Client: My starting design is a 64-residue minibinder against TrmO, the tRNA (N6-threonylcarbamoyladenosine(37)-N6)-methyltransferase of a Candidatus Lokiarchaeota archaeon. How does it sit?

Target sequence: MLHISNTDSHFSNSIVFDEIGYVKNNFKSPTDALELRKYESLLIIYPEFEEGLQKIEENEYLQILFNFHKESNSQLKDSTYNGKLRGIFSSRCCKRPNKIGLTTVKLLARDGRVLRVKGLDALDGSPVLDIKPLCGILDGKFDF

Starting binder: MYRWELQDGDGKVLSSVEAESKDITAEVIDQLFDNMWEKYGEGSEAAKLMQGLSIKLVKSEAKR

The two are predicted to dock like this:
Amino acid sequence: MLHISNTDSHFSNSIVFDEIGYVKNNFKSPTDALELRKYESLLIIYPEFEEGLQKIEENEYLQILFNFHKESNSQLKDSTYNGKLRGIFSSRCCKRPNKIGLTTVKLLARDGRVLRVKGLDALDGSPVLDIKPLCGILDGKFDF
Amino acid sequence: MYRWELQDGDGKVLSSVEAESKDITAEVIDQLFDNMWEKYGEGSEAAKLMQGLSIKLVKSEAKR
């Protein structure tokens, strides 16, 4: 086992996020991420955040931060598709400490507080935590 | 009363709900999807039928 118990473990500092909306689609039960990404989802944004959607339709792609709300298991190591073991932070697996998903999706339409997207690997009812545009400087080819 | 419809990309009405407010609410949206799932099921098979989904407020003149 490569994980070592941490005697300085950080037990007490919770960070609380308000969800800004939630996902509606046809997938209520755990489903393979690649299958989920084939289909469309609606993002329902709560009224108090509606002003934050101004000009969002100018973006072809968005990054959605959401919660894997039906995942209860956590592990610090994960096997990839090809069976190689790696640390959870070198993986996109949902069995991670805070269950935060981050997925780039195509924005297909906006109707008020409802966004229609394709490519999201979230289940129906997943809380939406944040939305960012896909930004070439930040998310694309880096010139460091 | 106001009528809300969940429609596919061709305008086919997949489900509908009547509500007292013309504001879209989580309650209305949940009912629209529950009604759709009751009729069509869920998962990949339902998702194949449900491209281009939209939620539409229809005028209050809908017959009951």
């Amino acid at each position: 086992m490569l994980h070592i118990s941490n005697t300085d473990s950080h037990f007490s500092n919770s960070i609380v996020f308000d969800e800004i909306g939630y996902v509606k689609n046809n997938f209520k039960s755990p489903t393979d991420a690649l299958e989920l990404r084939k289909y469309e989802s609606l993002l329902i944004i709560y009224p108090e955040f509606e002003e934050g959607l101004q000009k969002i339709e100018e973006n072809e792609y968005l990054q959605i931060l959401f919660n894997f709300h039906k995942e209860s298991n956590s592990q610090l190591k994960d096997s990839t598709y090809n069976g190689k073991l790696r640390g959870i932070f070198s993986s996109r697996c949902c069995k991670r400490p805070n269950k935060i998903g981050l997925t780039t999706v195509k924005l297909l339409a906006r109707d008020g507080r409802v966004l229609r997207v394709k490519g999201l690997d979230a289940l129906d009812g997943s809380p939406v935590l944040d939305i960012k545009p896909l930004c070439g400087i930040l998310d694309g080819k880096f010139d460091f | 009363m106001y009528r809300w419809e969940l429609q596919d990309g061709d305008g086919k009405v997949l489900s509908s709900v009547e509500a007292e407010s013309k504001d879209i609410t989580a309650e209305v949206i949940d009912q629209l999807f529950d009604n759709m799932w009751e009729k069509y099921g869920e998962g990949s098979e339902a998702a194949k039928l449900m491209q281009g989904l939209s939620i539409k407020l229809v005028k209050s003149e809908a017959k009951r």

Consultant: The binder's first helix lies across target Y22, K24, N25, N26, L42 and I44. Its second helix meets target F27, E35 and Y39, and the following loop and strand run past target E40 and L42. Every structure here, and every gain, loss or lack of effect, is computed rather than measured.

Client: Binder I29, in the first helix, rests against target K24 and I44. What does the replacement I29L do?

Consultant: It is predicted to be very damaging, leaving no reliable placement for the binder. Leucine is just as hydrophobic but branches differently, so shape probably matters here.

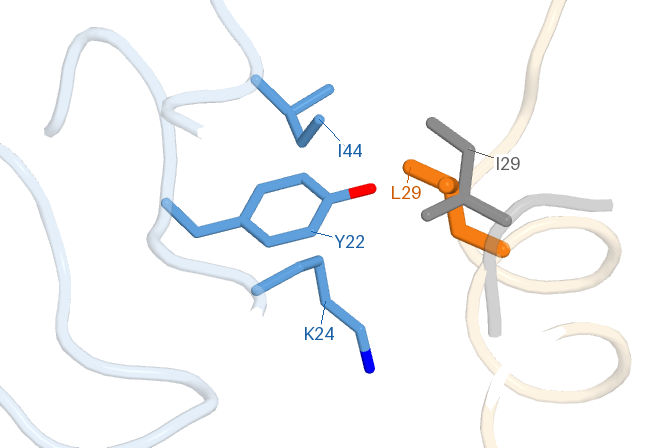
I29L beside target Y22, K24 and I44, with the old side chain gray, the new one orange and target residues blue. Only one of the repeated predictions is pictured each time, with dashes for its possible hydrogen bonds; only those that persist from model to model count as bonds in the text.

Client: Binder A47, in the second helix, touches target F27 and Y39. What about A47S?

Consultant: That design is far inferior by the score, and its binding mode is uncertain. A hydroxyl may be poorly satisfied against these aromatic rings.

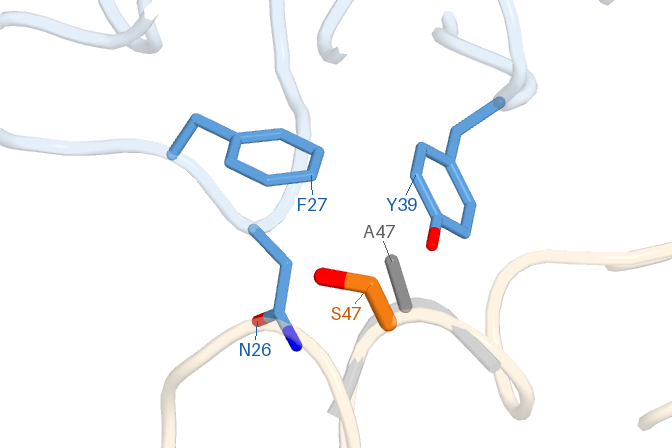
A47S with target N26, F27 and Y39.

Client: In the first helix, binder D30 forms a salt bridge with target K24. And D30K?

Consultant: It is predicted to weaken binding greatly, and no trustworthy pose emerges. The reversal presumably turns attraction into repulsion between lysines.

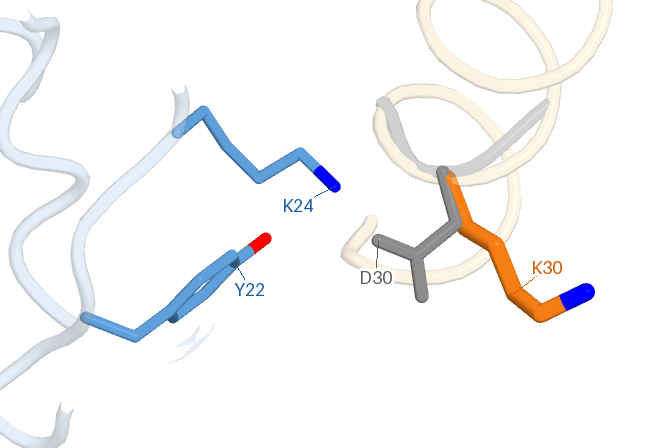
D30K laid onto the earlier design's pose, with target Y22 and K24.

Client: Binder F33, on the same helix, covers target K24, N25 and L42. How does F33L fare?

Consultant: The design is predicted to bind much worse, with no dependable placement. Leucine probably cannot fill the space that the broad ring covers.

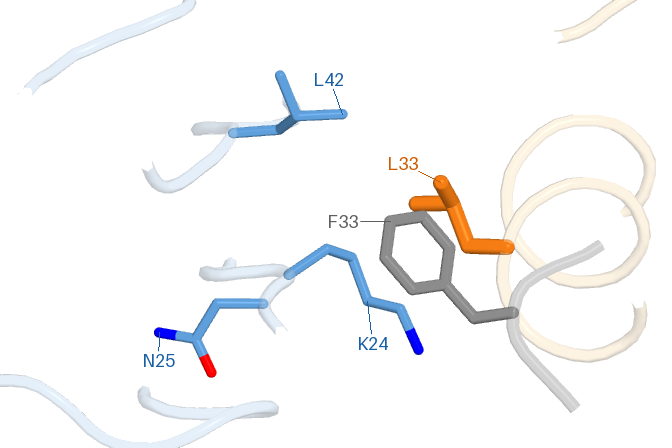
F33L with target K24, N25 and L42.

Client: Binder S44, in the second helix, hydrogen-bonds to target E35. What happens with S44Y?

Consultant: The result is far inferior by the score, and the pose is unresolved. Tyrosine keeps a hydroxyl, but likely holds it too far out while crowding the site.

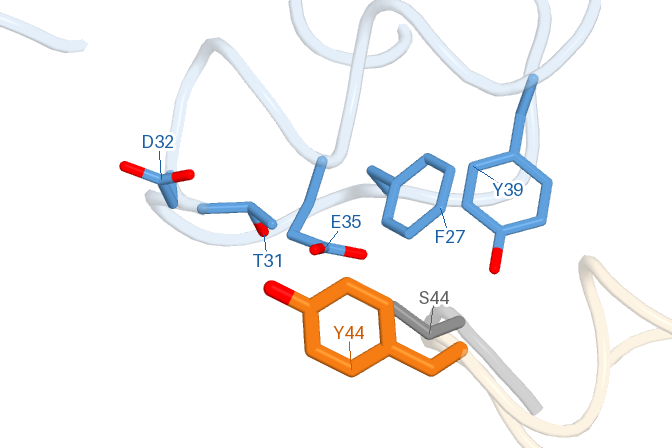
S44Y with target F27, T31, D32, E35 and Y39.

Client: Nearby, binder K48 leans on target Y39. What about K48Y?

Consultant: It is predicted to be strongly damaging. The tyrosine only grazes Y39. Binder M50 gains contacts with target N25, N26 and E40, while binder A46 leaves N26. Lysine's flexible chain may lie along Y39 more easily than a rigid ring does.

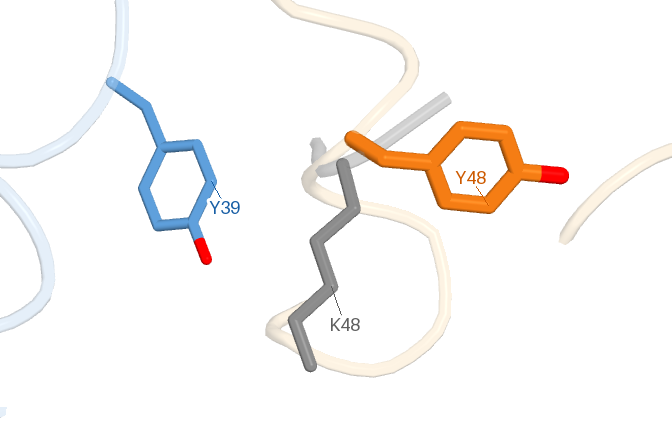
K48Y with target Y39.

Client: Back at binder A47, against target F27 and Y39, what does A47D do?

Consultant: Binding is predicted to weaken sharply, and the binder has no credible pose. Burying a charge against those rings would be costly.

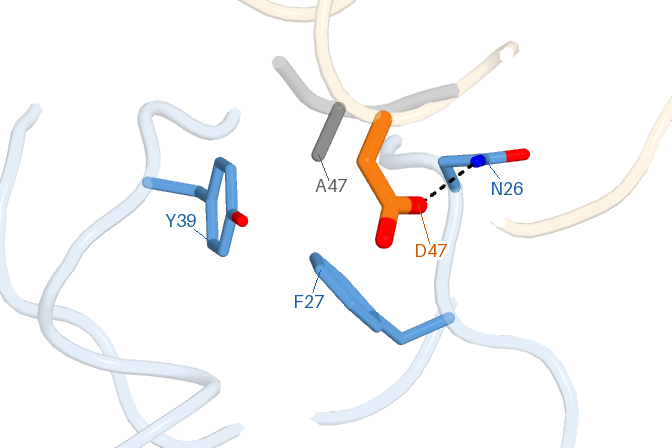
A47D with target N26, F27 and Y39.

Client: Binder L53, in the loop after the second helix, only brushes target E40, L42 and R116. And L53K?

Consultant: That design is predicted to bind worse. The pose shifts, with the lysine against target K38 and Y39 and its backbone bonded to E40. Binder S54 and I55 also reach E40, but binder S44, K48 and G52 lose their links to target E35, Y39 and E40, respectively. A positive charge may be unwelcome near target R116.

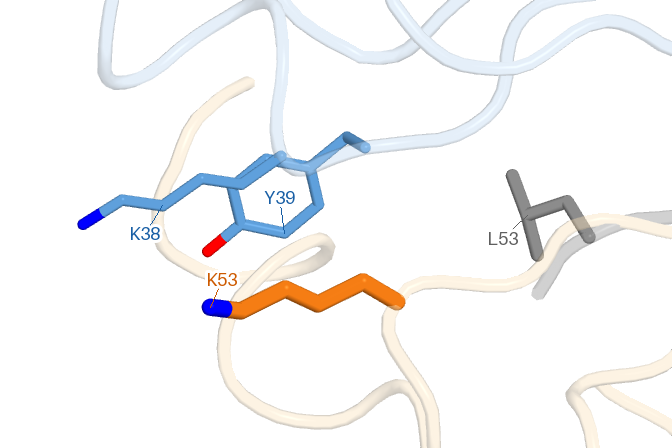
L53K with target K38 and Y39, the old binder laid onto the new pose.

Client: What about A47T, again replacing the binder alanine that meets target F27 and Y39?

Consultant: It too is far inferior by the score, with no reliable pose. Serine, aspartate and threonine all add size and polarity, which suggests a tight, nonpolar spot.

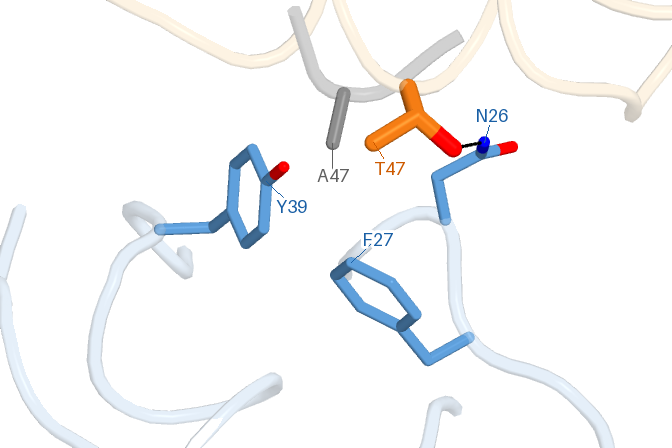
A47T with target N26, F27 and Y39.

Client: And L53M, where the binder's leucine just skims target E40, L42 and R116?

Consultant: This replacement is predicted to be advantageous, and gives the best design so far. Methionine settles against target E40, S41 and L42, and its backbone hydrogen-bonds to R116. Binder W37 and A47 gain contact with target N26, though W37 leaves D124. An unbranched, uncharged chain probably fits this surface more closely.

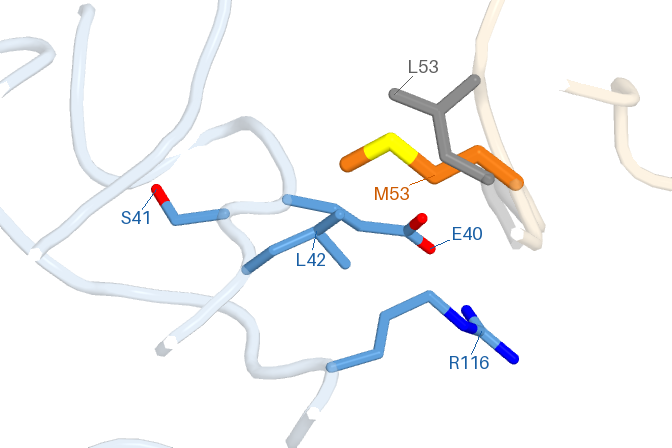
L53M with target E40, S41, L42 and R116.

Client: Keeping M53, what about I24K+K48N? Binder I24, in a loop, touches target V114 and bonds to R113 through its backbone, while binder K48 rests on target Y39.

Consultant: The pair is predicted to weaken binding. The new lysine forms a salt bridge with target D111 in place of its old contacts, and the asparagine hardly reaches Y39. Binder D30 gains a bond to target Y22, but binder I29, S44 and M53 each lose a contact. Those losses may outweigh the gains, though neither replacement can be singled out.

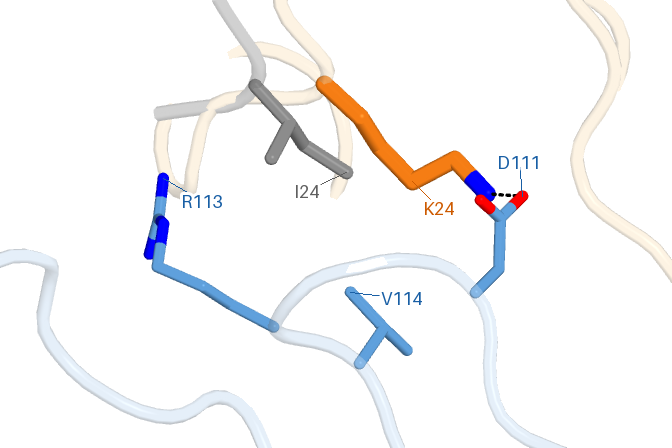
I24K with target D111, R113 and V114.

Client: Binder G52 bonds to target E40 through its backbone, and binder M53 contacts target E40, S41, L42 and R116. How does G52W+M53F do?

Consultant: It is predicted to bind far worse than the best design so far. Tryptophan finds no lasting contact, and phenylalanine holds L42 and R116 but not E40 or S41. Binder I24, I29 and S44 lose contacts too. The loop may need glycine's flexibility, a slimmer residue at 53, or both.

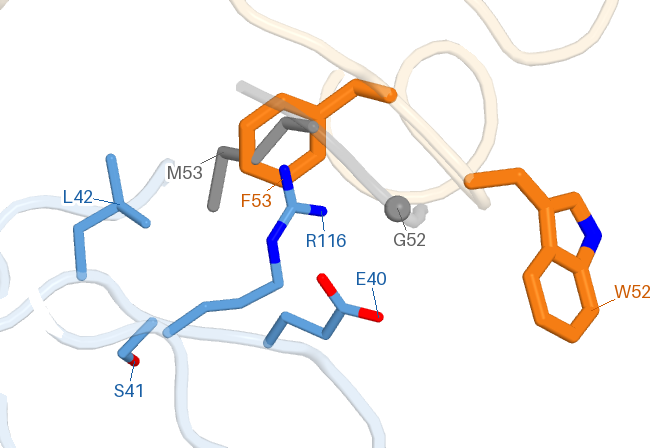
G52W+M53F with target E40, S41, L42 and R116.

Client: Binder M36, in the first helix, makes only glancing contact with target N26. What about M36F?

Consultant: It is superior by the score and becomes the best design so far. The ring is also only in light contact with N26, so its own contacts do not explain the gain. Elsewhere, binder D23 forms a salt bridge with target R113 and binder M50 meets N26, hinting at an indirect effect.

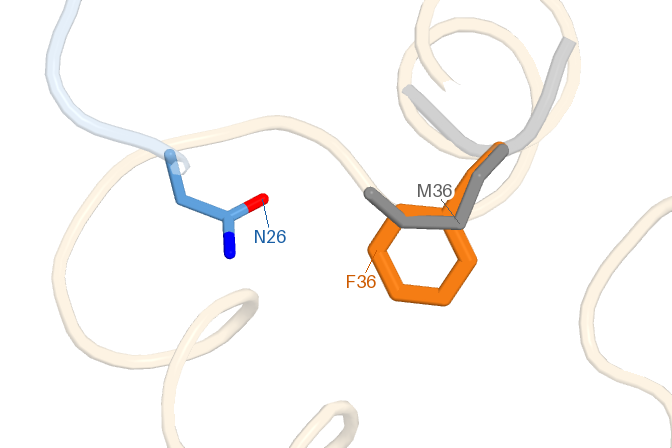
M36F with target N26.

Client: With F36 and M53 in place, what does A26Q+F33Y do? Binder A26, in the first helix, touches target Y22, and binder F33 covers target K24, N25 and L42.

Consultant: That design is inferior by the score. Both new residues keep the old partners. Binder M53 trades contact with target E40 for R116, binder A47 leaves target N26, and binder D23 loses its salt bridge. The added bulk may nudge the helix, but either replacement could be responsible.

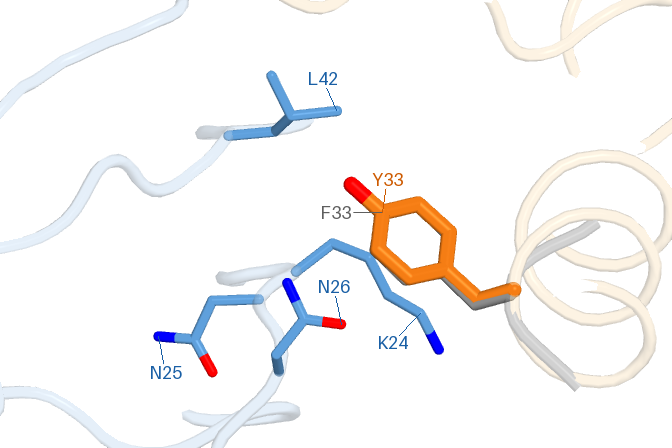
F33Y with target K24, N25, N26 and L42.

Client: Binder E42, in the loop between the helices, lies against target K28. And E42M?

Consultant: It is predicted to be severely damaging, and the placement becomes uncertain. A negative charge beside K28 may matter, since the starting design has a salt bridge there.

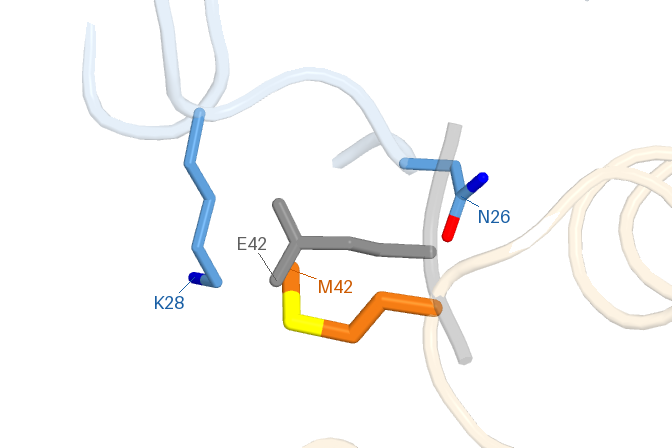
E42M with target N26 and K28.

Client: What about E42W, replacing that same binder glutamate beside target K28?

Consultant: The design is predicted to bind much worse. Tryptophan touches target N26 and K28, but binder D23 loses its salt bridge and binder K48 leaves target Y39. As with methionine, hydrophobic bulk seems a poor substitute for the charge.

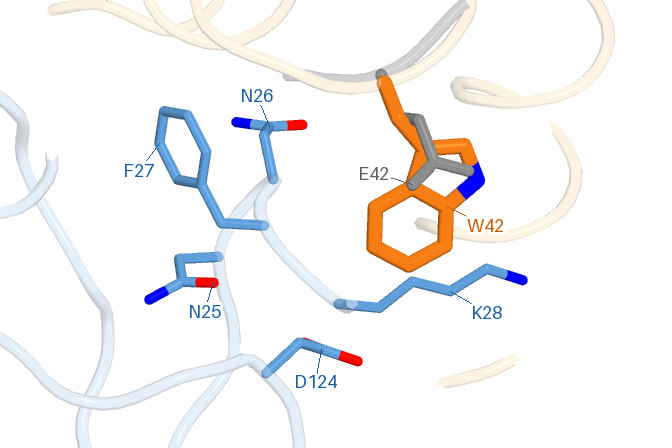
E42W with target N25, N26, F27, K28 and D124.

Client: Binder M53 sits against target E40, S41 and L42, with a backbone bond to R116. How does M53D fare?

Consultant: It is predicted to weaken binding greatly. Aspartate scarcely reaches R116, and binder D23, S44 and G52 lose contacts. A short, charged side chain probably cannot cover L42, and target E40 may repel it.

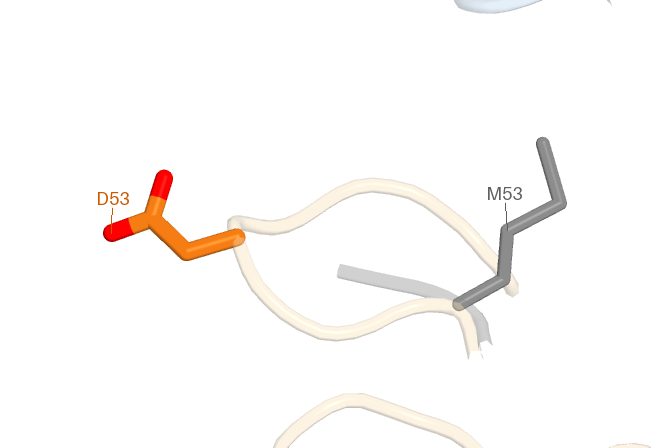
M53D with the old binder laid onto the new pose and no target residue close enough to draw.

Client: Binder A26 touches target Y22, while binder W37, also in the first helix, bonds to target N26 and rests on K28. What about A26D+W37R?

Consultant: Together they are predicted to strengthen binding, making this the best design so far. Aspartate keeps the Y22 contact and adds a hydrogen bond. Arginine lies against target N26 and K28, bonds to the N25 backbone and forms a salt bridge with D124, despite the like charges of target K24 and K28 nearby. Binder F36, G41 and G43 gain contacts with N26, while binder A46 and A47 leave it and D23 loses its salt bridge. The new polar bonds plausibly explain the gain, but the credit cannot be divided.

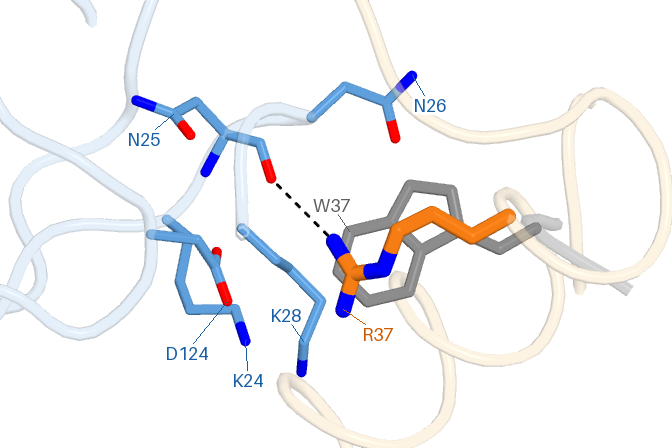
W37R with target K24, N25, N26, K28 and D124.

Client: Which design is best overall?

Consultant: The one carrying A26D+M36F+W37R+L53M. It is far superior to the start by the score, and its interface is predicted with confidence.

Final binder: MYRWELQDGDGKVLSSVEAESKDITDEVIDQLFDNFREKYGEGSEAAKLMQGMSIKLVKSEAKR

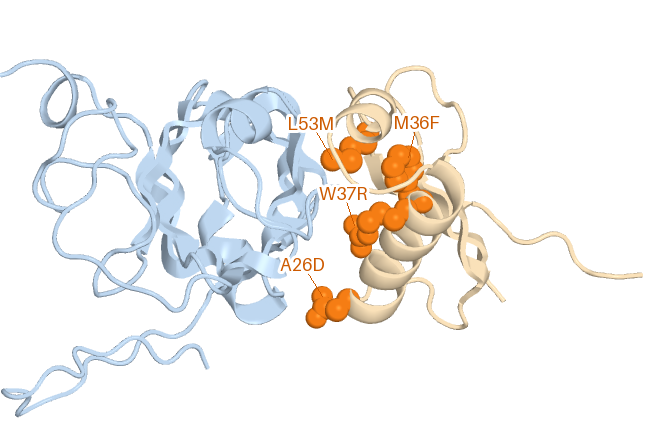
The whole final complex, with the target pale blue, the binder pale orange and side chains that differ from the start as orange spheres.

Client: So what does this target want from a binder?

Consultant: The predictions favor closely fitted nonpolar side chains: binder I29 against target K24 and I44, F33 over K24, N25 and L42, little A47 against F27 and Y39, and flexible M53 along E40 to L42. Around these, they favor acidic binder D30 and E42 facing target K24 and K28, and a small hydrogen-bonding S44 by target E35. Binder F36 beside target N26 helps for less clear reasons, and binder D26 and R37 are favored as a pair, reaching target Y22 and D124.

In binder numbering, they argue against leucine at 29 or 33, reversing or removing the charge at 30 or 42 respectively, tyrosine at 44 or 48, larger polar residues at 47, and either charge at 53 or bulky rings at 52 and 53 together.